The starting design is an 84-residue minibinder that rests two strands, their neighboring loops and a helix against its target, a translation elongation factor EFTu/EF1A C-terminal domain-containing protein from the Chryseobacterium group. Every structure and binding effect described here is predicted by computation rather than measured.

Target sequence: MKQPSHFKALINYYSTEKGGLVSPISTGFRAAFQFPFELQTYIGVHIFEEEDLIFPGDSATLDIALINADSFLDKLYTGMDFEISDNSGIIANGIITNVYS

Starting design: MILEELKEKGYEIEIGIEIEELGPYKFAFAHVTFWVEEDGEKKEIDIEIALSADEYDYDYDEEELYELFLKKAEKLIEKYLERQ

Backbone model:
């Protein structure tokens, strides 16, 4: 069964020197997403269609599955900006390119 | 064996496997740690990878999951080395 995703996004990962990623990431990477309509963050799981790596400083288009986000999925729209953070701070920014129903 | 091939290429590799449910999803996760030499120093690389429910059978035992993760890890290590 295919893993359902909530949206596709273009994400820009900050380089290690800018306080972003410290290691490459692949499918299964989890981090906190913050959207402009709410201060609460939601964990998003990164899903790549193929086995690949995203390196610090890279940009990529990939699918995101949000955890425990059912109550606000209808607020997401194409063109919406968001930030991604971990324990060290903001590690990426992105823009939604497609919202799945 | 895939592990022996990695060791012959000079890689040290460790794989830790966890099963985690994330809402309606089930994932098997692995932390793949390998060590490379860069500029005369040994550097530790740690990548978390996942298998979704459609990539593994819930009936897989730990050895079958380990083999799947080894195959995935080899491809990712190769991509890492190609990028350098």
């Amino acid at each position: 069964m295919k893993q359902p995703s909530h949206f596709k996004a273009l994400i820009n990962y900050y380089s290690t020197e800018k306080g972003g990623l410290v290691s490459p990431i692949s499918t299964g990477f989890r981090a906190a997403f913050q959207f402009p309509f709410e201060l609460q963050t939601y964990i998003g799981v990164h899903i790549f269609e193929e086995e690949d790596l995203i390196f610090p400083g890279d940009s990529a288009t990939l699918d995101i599955a949000l955890i425990n986000a059912d109550s606000f999925l209808d607020k997401l729209y194409t063109g919406m900006d968001f930030e991604i953070s971990d324990n060290s701070g903001i590690i990426a920014n992105g823009i939604i390119t497609n919202v799945y129903s | 064996m895939i592990l022996e091939e990695l060791k012959e290429k000079g890689y040290e590799i460790e794989i830790g496997i966890e099963i985690e449910e994330l809402g309606p999803y089930k994932f098997a996760f692995a932390h793949v740690t390998f060590w490379v030499e860069e500029d005369g120093e040994k550097k530790e690389i740690d990548i978390e990878i996942a298998l979704s429910a459609d990539e593994y059978d819930y009936d897989y035992d730990e050895e079958e999951l380990y083999e799947l993760f080894l195959k995935k890890a080899e491809k990712l290590i190769e991509k890492y080395l190609e990028r350098q």

In the middle of the interface, binder Ala50 forms a backbone-to-backbone hydrogen bond with target Thr27, while binder Glu20 and Glu48 make salt bridges to target Arg30. On one side, the binder's Tyr25 and Phe27 lie against the target's N-terminal stretch. On the other, its second helix covers the target loops carrying Pro24, Leu53 and Phe55. Each trial mutates the best design so far, called the template, and is compared with it.

## Trial 1: Smaller side chains

What does F27D + F29G + L76G + Y80I do? The binder's two phenylalanines touch target Gln3, Val45, Gly28 and Arg30, while its Leu76 and Tyr80 cover target Asp52, Leu53, Pro24 and Phe55.

The calculation disfavors the set, and the binder can no longer be placed reliably. Stripping hydrophobic surface from both strand and helix is the likely cause.

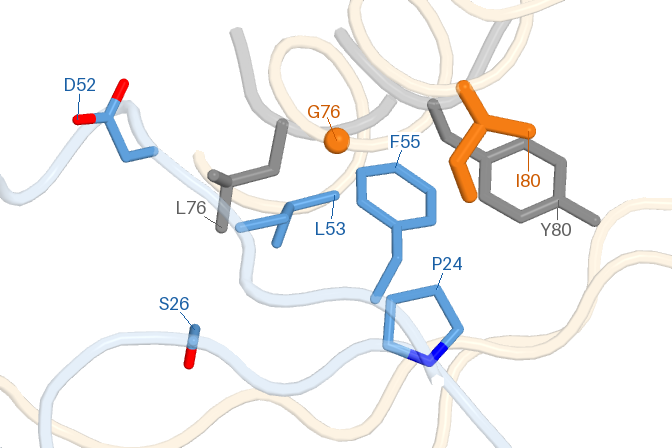
Y80I and L76G, with old side chains in gray, new ones in orange, and target Pro24, Asp52, Leu53 and Phe55 in blue. Here and below, any dashes link polar atoms that lie close in one sampled model; the text goes by what most predictions agree on, which may be fewer bonds.

## Trial 2: Ring to amide

Binder Phe29 lies against target Gly28 and Arg30. What happens with F29Q?

Predicted binding is about the same, and the template stays. Gln29 hydrogen-bonds to target Arg30, and binder Lys79 picks up target Leu53. The polar contact may make up for the lost ring.

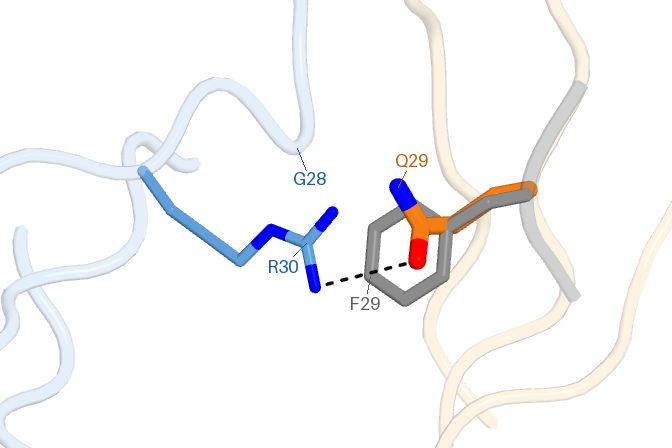
F29Q beside target Gly28 and Arg30.

## Trial 3: Two tyrosines and an isoleucine

How does Y25F + I47E + Y80Q fare? Binder Tyr25 touches target Gln3 and Pro4, Ile47 meets target Leu53, and Tyr80 meets target Pro24 and Phe55.

The predicted loss is large, with no dependable model of the complex. Placing polar groups against hydrophobic target residues is probably costly, though the mutations cannot be judged separately.

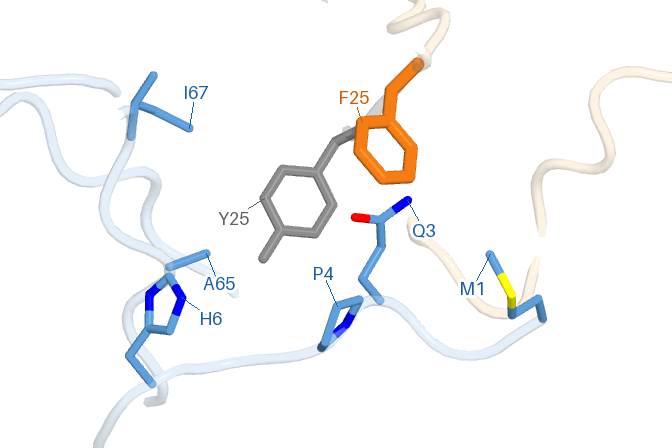
Y25F laid onto the template's pose, near target Gln3, Pro4, His6, Ala65 and Ile67.

## Trial 4: Three charges and a leucine

Binder Glu20 and Arg83 pair with target Arg30 and Asp58, Asp54 touches target Met1 and Lys2, and Leu76 touches target Asp52 and Leu53. What follows from E20P + D54S + L76F + R83A?

The combination is predicted to impair binding, and its placement is uncertain. Removing the salt-bridging side chains may contribute, as may crowding by the larger Phe76.

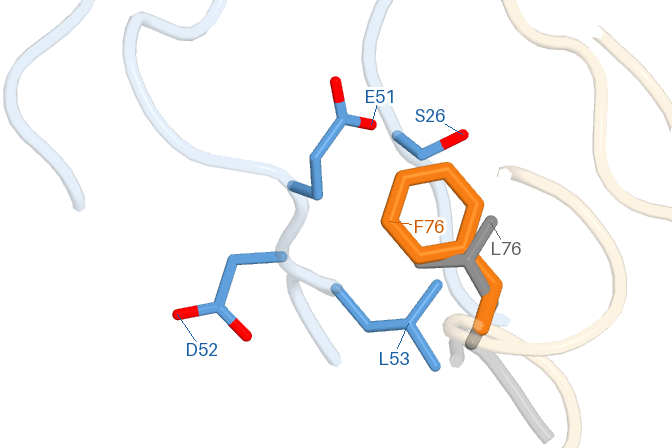
L76F among target Ser26, Glu51, Asp52 and Leu53.

## Trial 5: A longer acid

Does D54E, which lengthens the binder loop residue touching target Met1 and Lys2, make a difference?

The calculation sees essentially none, so the template is kept. Glu54 has no lasting target contact, and binder Phe27 loses target Val45. The contact at the target's very tip seems to count for little.

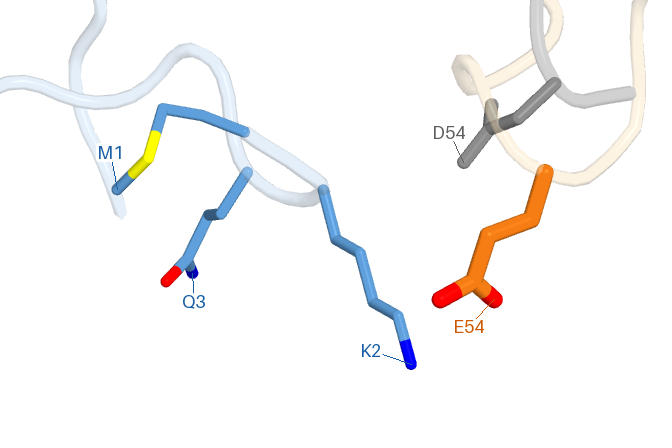
D54E near target Met1, Lys2 and Gln3.

## Trial 6: Reversing a helix charge

Binder Arg83 leans on target Phe55 and forms a salt bridge with target Asp58. What does R83D do?

The predicted effect is negative, and no clear binding arrangement emerges. This single mutation suggests that arginine suits the site: its long chain can cover a ring while its tip reaches an acid. Aspartate is short and would be expected to repel that acid.

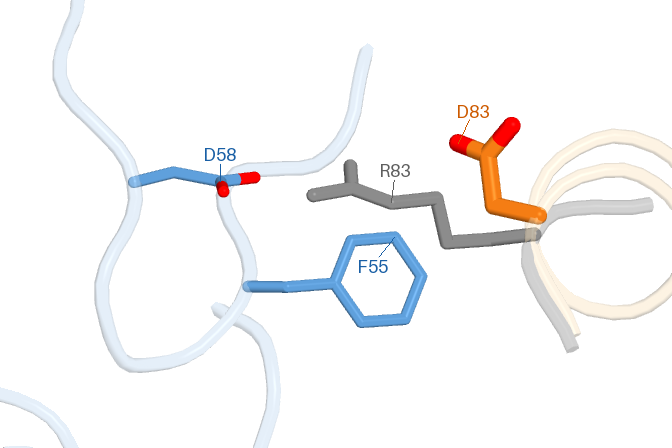
R83D with target Phe55 and Asp58.

## Trial 7: Strands and lysines

What about F29I + E48P + K72M + K75E? Binder Phe29 and Glu48 both engage target Arg30, while Lys72 pairs with target Glu51 and Lys75 grazes it.

This variant underperforms in silico and finds no convincing position on the target. Two charge pairings become impossible, and proline, which lacks a backbone NH, may also disturb the strand.

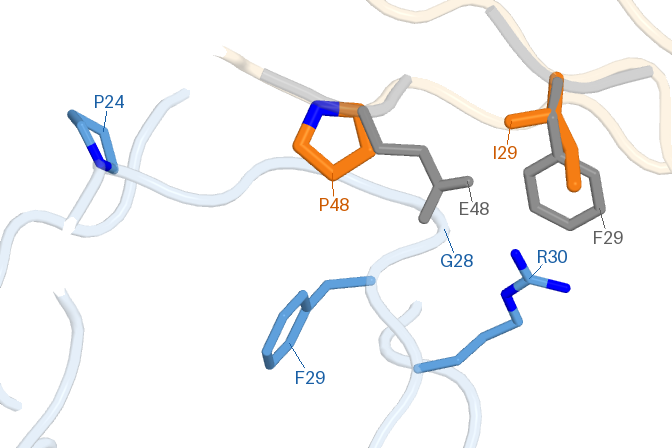
E48P and F29I near target Pro24, Gly28, Phe29 and Arg30.

## Trial 8: Third strand and helix end

Binder Ile47 touches target Leu53, Ala50 bonds to the backbone of target Thr27, and Arg83 meets target Phe55 and Asp58. How does I47L + A50E + R83Y compare?

It brings a predicted loss. Leu47 reaches target Pro24 as well as Leu53, but Glu50 rests on target Gly28 without the backbone bond, and Tyr83 keeps only target Phe55. Binder Glu55 also comes close to the like-charged target Glu50. These costs plausibly outweigh the new contacts.

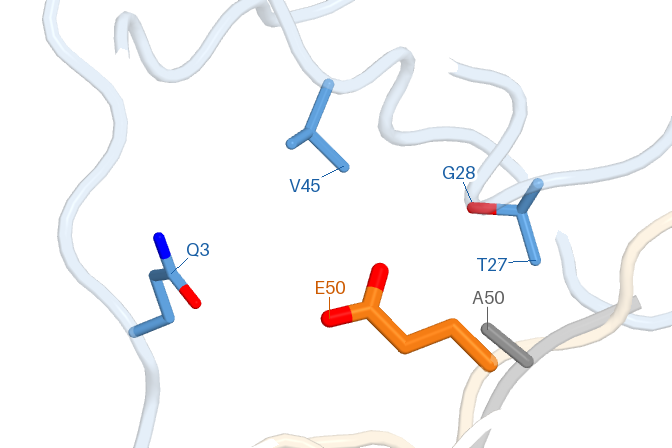
A50E beside target Gln3, Thr27, Gly28 and Val45.

## Trial 9: Three charge pairs

Binder Glu48, Lys72 and Arg83 pair with target Arg30, Glu51 and Asp58, and binder Ile47 touches target Leu53. What is the effect of I47V + E48R + K72Q + R83I?

The calculation strongly disfavors it and yields no trustworthy pose. Electrostatics is the likely reason, since the pairings are removed and Arg48 would face the target's own arginine.

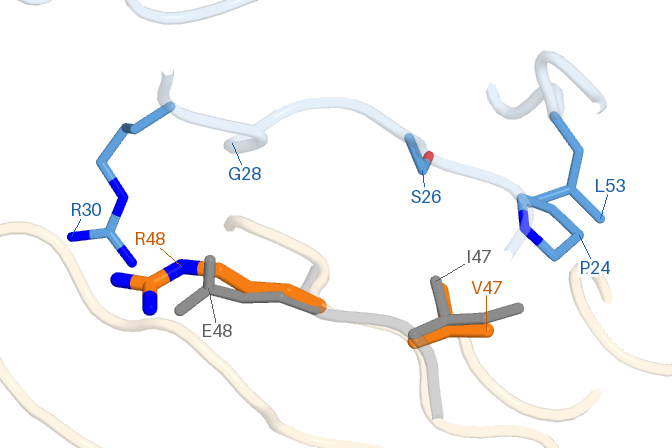
E48R and I47V laid onto the template's pose, near target Pro24, Ser26, Arg30 and Leu53.

## Trial 10: A loop proline

Binder Glu21 has no consistent contact with the target. Does E21P matter?

It is predicted to improve binding and becomes the template. Pro21 makes no steady contact either, but binder Phe27 gains target Ile47 and Ala65, and binder Phe29 gains target Val45. Meanwhile, binder Leu22, Tyr25 and Ile47 lose target Ile67, Pro4 and Leu53, respectively. Proline restricts the backbone, so it may shape the loop in a way that seats the nearby rings better.

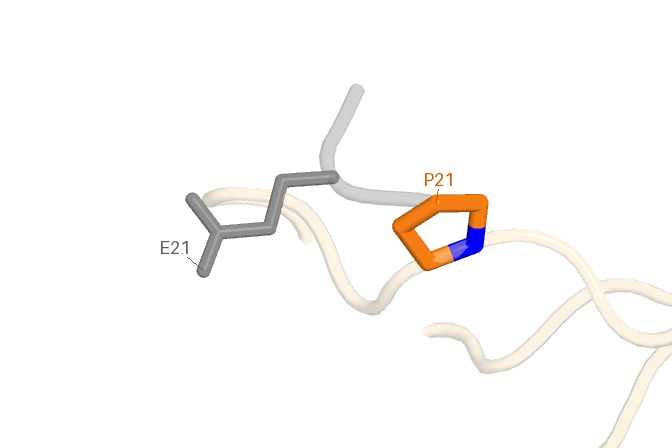
E21P, with the old binder laid onto the new pose and no target residue close enough to draw.

## Trial 11: Alanine to leucine

Binder Ala50 both touches target Thr27 and bonds to its backbone. What does the bulkier A50L do?

The predicted effect is negative. Leu50 touches target Gly28, but the backbone bond is gone, binder Tyr25 loses target Ile67, and binder Phe27 loses target Val45 and Ile47. In this template, making room for leucine appears to shift the binder.

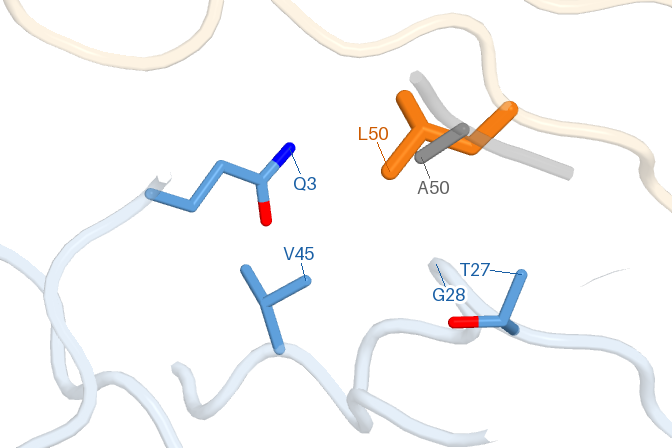
A50L beside target Gln3, Thr27, Gly28 and Val45.

## Trial 12: Loop and strand together

And what of L22P + Y25F + A50L? Binder Leu22 now has no regular target partner, Tyr25 touches target Ile67, and Ala50 holds target Thr27.

The trio outperforms the template in silico and is carried forward. Phe25 nestles against target Pro4, His6, Ala65 and Leu66, a largely nonpolar patch that may suit a ring without a hydroxyl. Pro22 stays off the target, while binder Pro24 gains target Ile67. Leu50 now keeps the backbone bond and touches target Thr27 and Gly28. Since A50L alone is disfavored, the loop mutations seem to change how it fits.

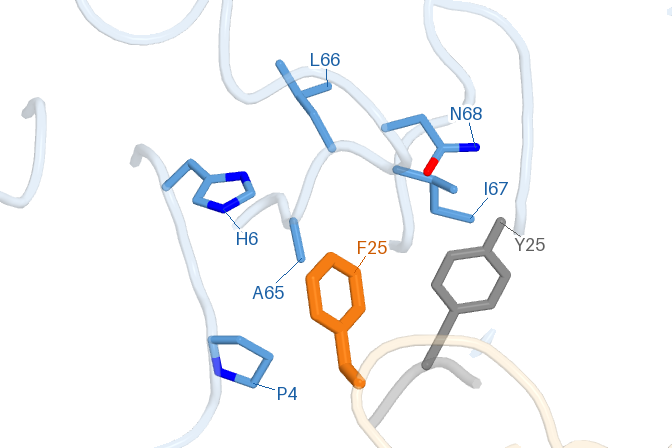
Y25F among target Pro4, His6, Ala65, Leu66 and Ile67.

## Trial 13: Three rings and a serine

How does I45S + E48F + K72H + Y80W fare? Binder Ile45 skims target Ser23 and Pro24, and Glu48 touches target Phe29 while holding both the backbone and the charge of target Arg30. Binder Lys72 pairs with target Glu51, and Tyr80 covers target Pro24 and Phe55.

A large predicted loss follows, with the complex left unresolved. Phenylalanine cannot reproduce the polar bonds of Glu48, which may be part of the reason.

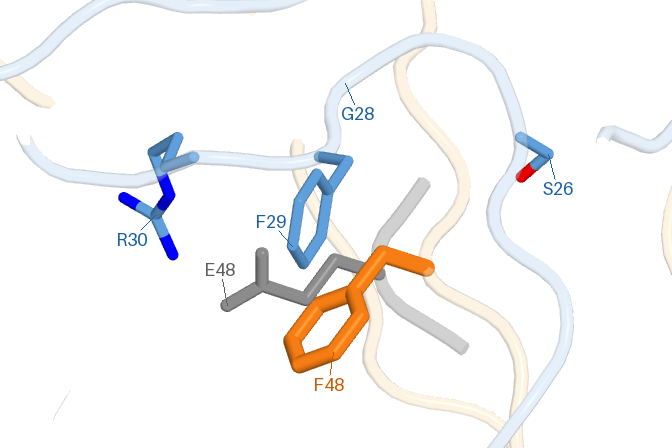
E48F near target Ser26, Gly28, Phe29 and Arg30.

## Trial 14: Small polar residues

Binder Phe29 and Leu50 together cover target Thr27, Gly28, Arg30 and Val45. Ile49 only brushes target Thr27 and Gly28, as Lys75 does target Glu51. What comes of F29T + I49S + L50S + K75N?

The set is predicted to impair binding severely. Ser50 keeps the backbone bond and adds another hydrogen bond to target Thr27, but Thr29 hardly reaches target Arg30, and binder Phe25 loses target Pro4 and His6. Extra hydrogen bonding apparently cannot replace this much packing.

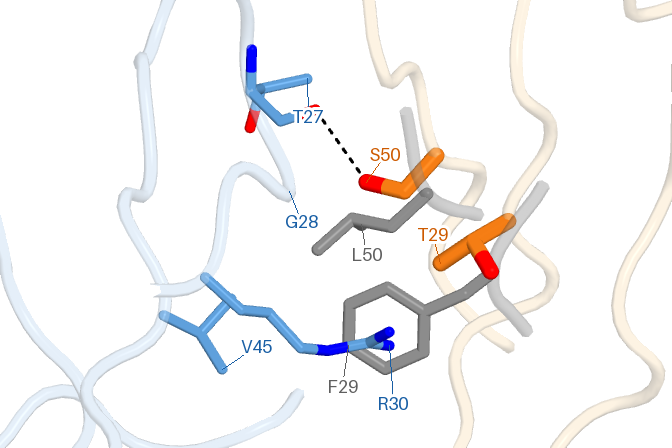
L50S and F29T with target Thr27, Gly28, Arg30 and Val45.

## Trial 15: Both flanks

What does E20R + F25L + L76V + R83L change? Binder Glu20 and Arg83 pair with target Arg30 and Asp58, Phe25 fills the patch around target Ala65, and Leu76 touches target Ser26, Asp52 and Leu53.

The calculation disfavors it. Arg20 has no stable partner, Leu83 retains only target Phe55, and Leu25 and Val76 merely graze the target. Binder Leu50 also loses its backbone bond. Looser packing and missing salt bridges probably both contribute.

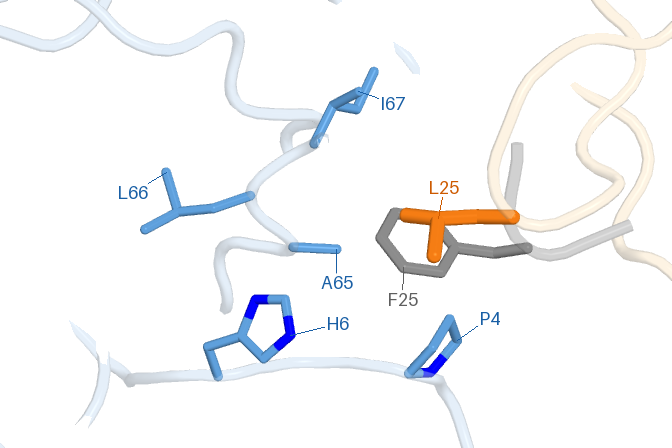
F25L near target Pro4, His6, Ala65, Leu66 and Ile67.

## Trial 16: Aromatics at charged positions

Binder Glu48 holds target Arg30, Ile49 skims target Thr27 and Gly28, Lys79 touches target Glu51 and Asp52, and Arg83 meets target Phe55 and Asp58. Where does E48W + I49S + K79R + R83F lead?

The predicted effect is strongly negative. Trp48 spreads over target Gly28, Phe29 and Arg30, Arg79 moves to target Leu53, and Phe83 stays on target Phe55, while Ser49 remains marginal. The salt bridges at binder positions 48 and 83 disappear along with Leu50's backbone bond, and aromatic contact seems a poor substitute.

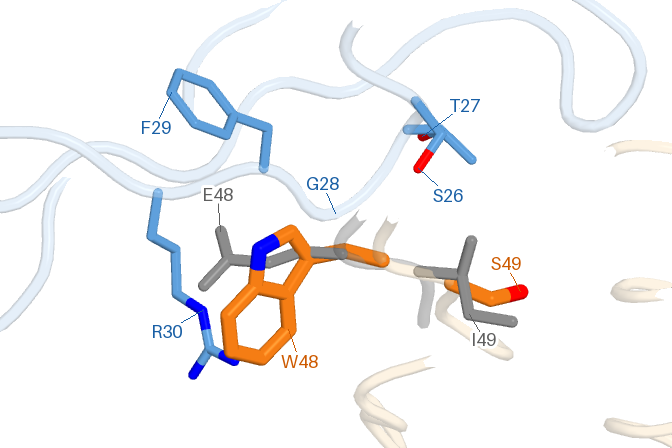
E48W and I49S along target Ser26, Thr27, Gly28, Phe29 and Arg30.

## Trial 17: Around the helix tyrosine

What happens with D46S + Y80R + Q84L? Binder Tyr80 rests on target Pro24 and Phe55. Asp46 lightly touches target Ser23 and Pro24, and Gln84 just reaches target Phe55.

The variant underperforms badly in silico and cannot be positioned with confidence. The target's proline and phenylalanine probably suit a tyrosine ring better than a flexible, charged arginine.

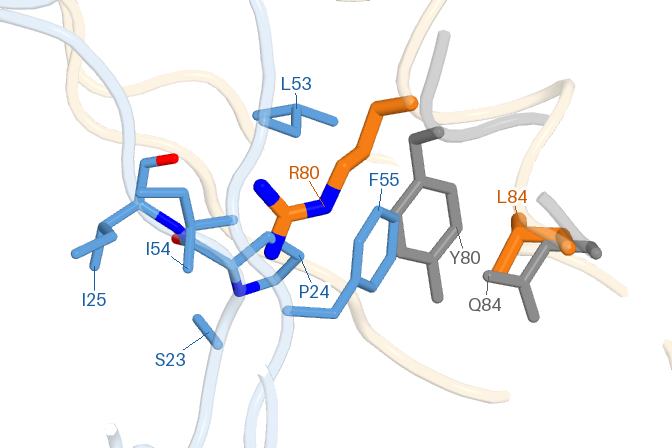
Y80R and Q84L laid onto the template's pose, near target Ser23, Pro24, Leu53 and Phe55.

## Trial 18: Redistributing charge

Binder His31 grazes target Arg30, while Ala28, Asp39 and Glu78 have no persistent target contacts. Does A28R + H31D + D39N + E78K have an effect?

It gives a predicted gain and becomes the template. Asp31 still only grazes target Arg30, the other three remain out of contact, and binder Phe27 loses target Ile47. The contacts do not explain the result, although an acid near that arginine could add longer-range attraction.

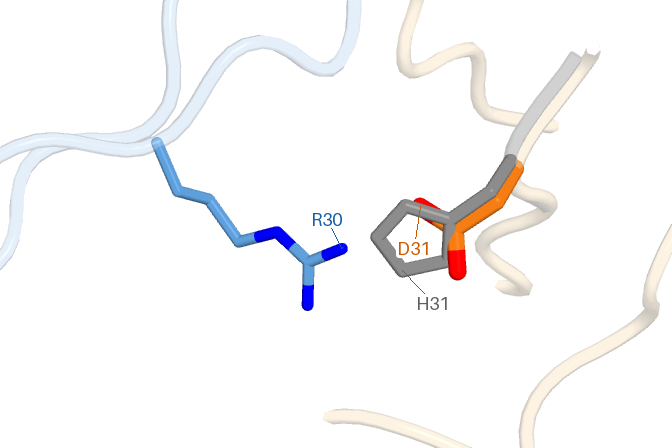
H31D near target Arg30.

## Trial 19: Loop and both strands

How does P22L + F29Y + D46E + E48F compare? Binder Pro22 has no steady partner, Asp46 makes a backbone hydrogen bond to target Ser23, and binder Phe29 and Glu48 both engage target Arg30 and its neighbors.

The calculation disfavors it heavily and offers no reliable pose. Replacing Glu48 is again a plausible cause, although the other mutations may share in the effect.

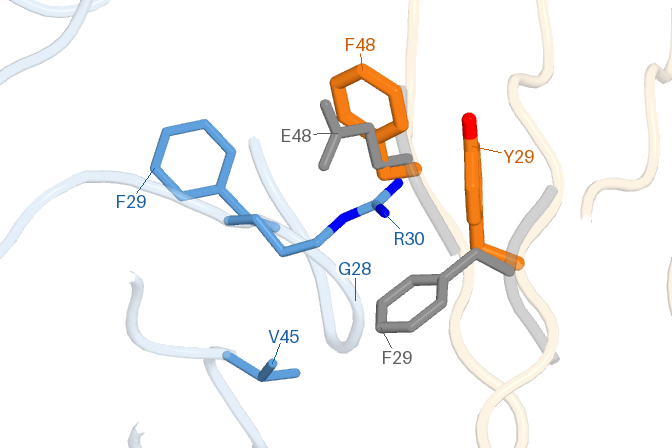
E48F and F29Y laid onto the template's pose, near target Gly28, Phe29, Arg30 and Val45.

## What this target wants

The best design comes from trial 18 and carries E21P + L22P + Y25F + A28R + H31D + D39N + A50L + E78K. It far outperforms the starting design in silico, and its interface is predicted with confidence.

Final design: MILEELKEKGYEIEIGIEIEPPGPFKFRFADVTFWVEENGEKKEIDIEILLSADEYDYDYDEEELYELFLKKAEKLIKKYLERQ

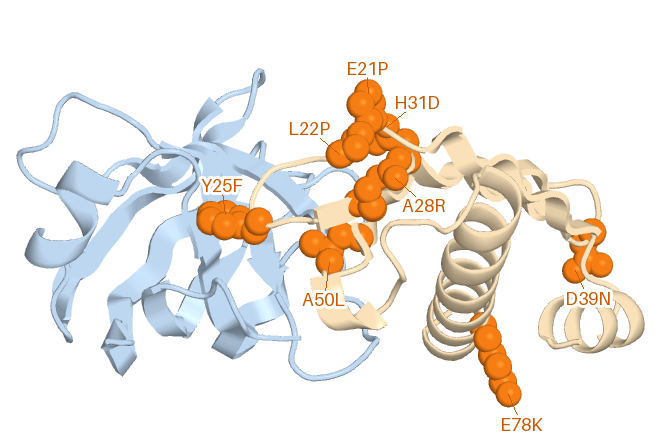
The final complex, with the target in pale blue, the binder in pale orange and the side chains that differ from the start as orange spheres.

At the center, the predictions favor acids at binder positions 20 and 48, facing target Arg30, and a backbone hydrogen bond from position 50 to target Thr27. Every variant replacing Glu48 is disfavored, although none changes it alone. Leucine at position 50 is favored only alongside L22P + Y25F.

On one flank, they favor prolines at binder positions 21 and 22 and phenylalanines at 25, 27 and 29, whose rings cover the target from Pro4 and Ala65 across Val45 to Gly28. Position 29 also tolerates glutamine in the starting design.

Along the helix, they favor keeping binder Leu76 on target Leu53 and Tyr80 on target Pro24 and Phe55, with binder Lys72, Lys79 and Arg83 facing the target's acidic Glu51, Asp52 and Asp58. Of these, only Arg83 is tested alone.

The predictions argue against placing like charges opposite target Arg30 or Asp58, trading salt bridges for hydrophobic bulk, and shrinking several packing residues at once or making them polar.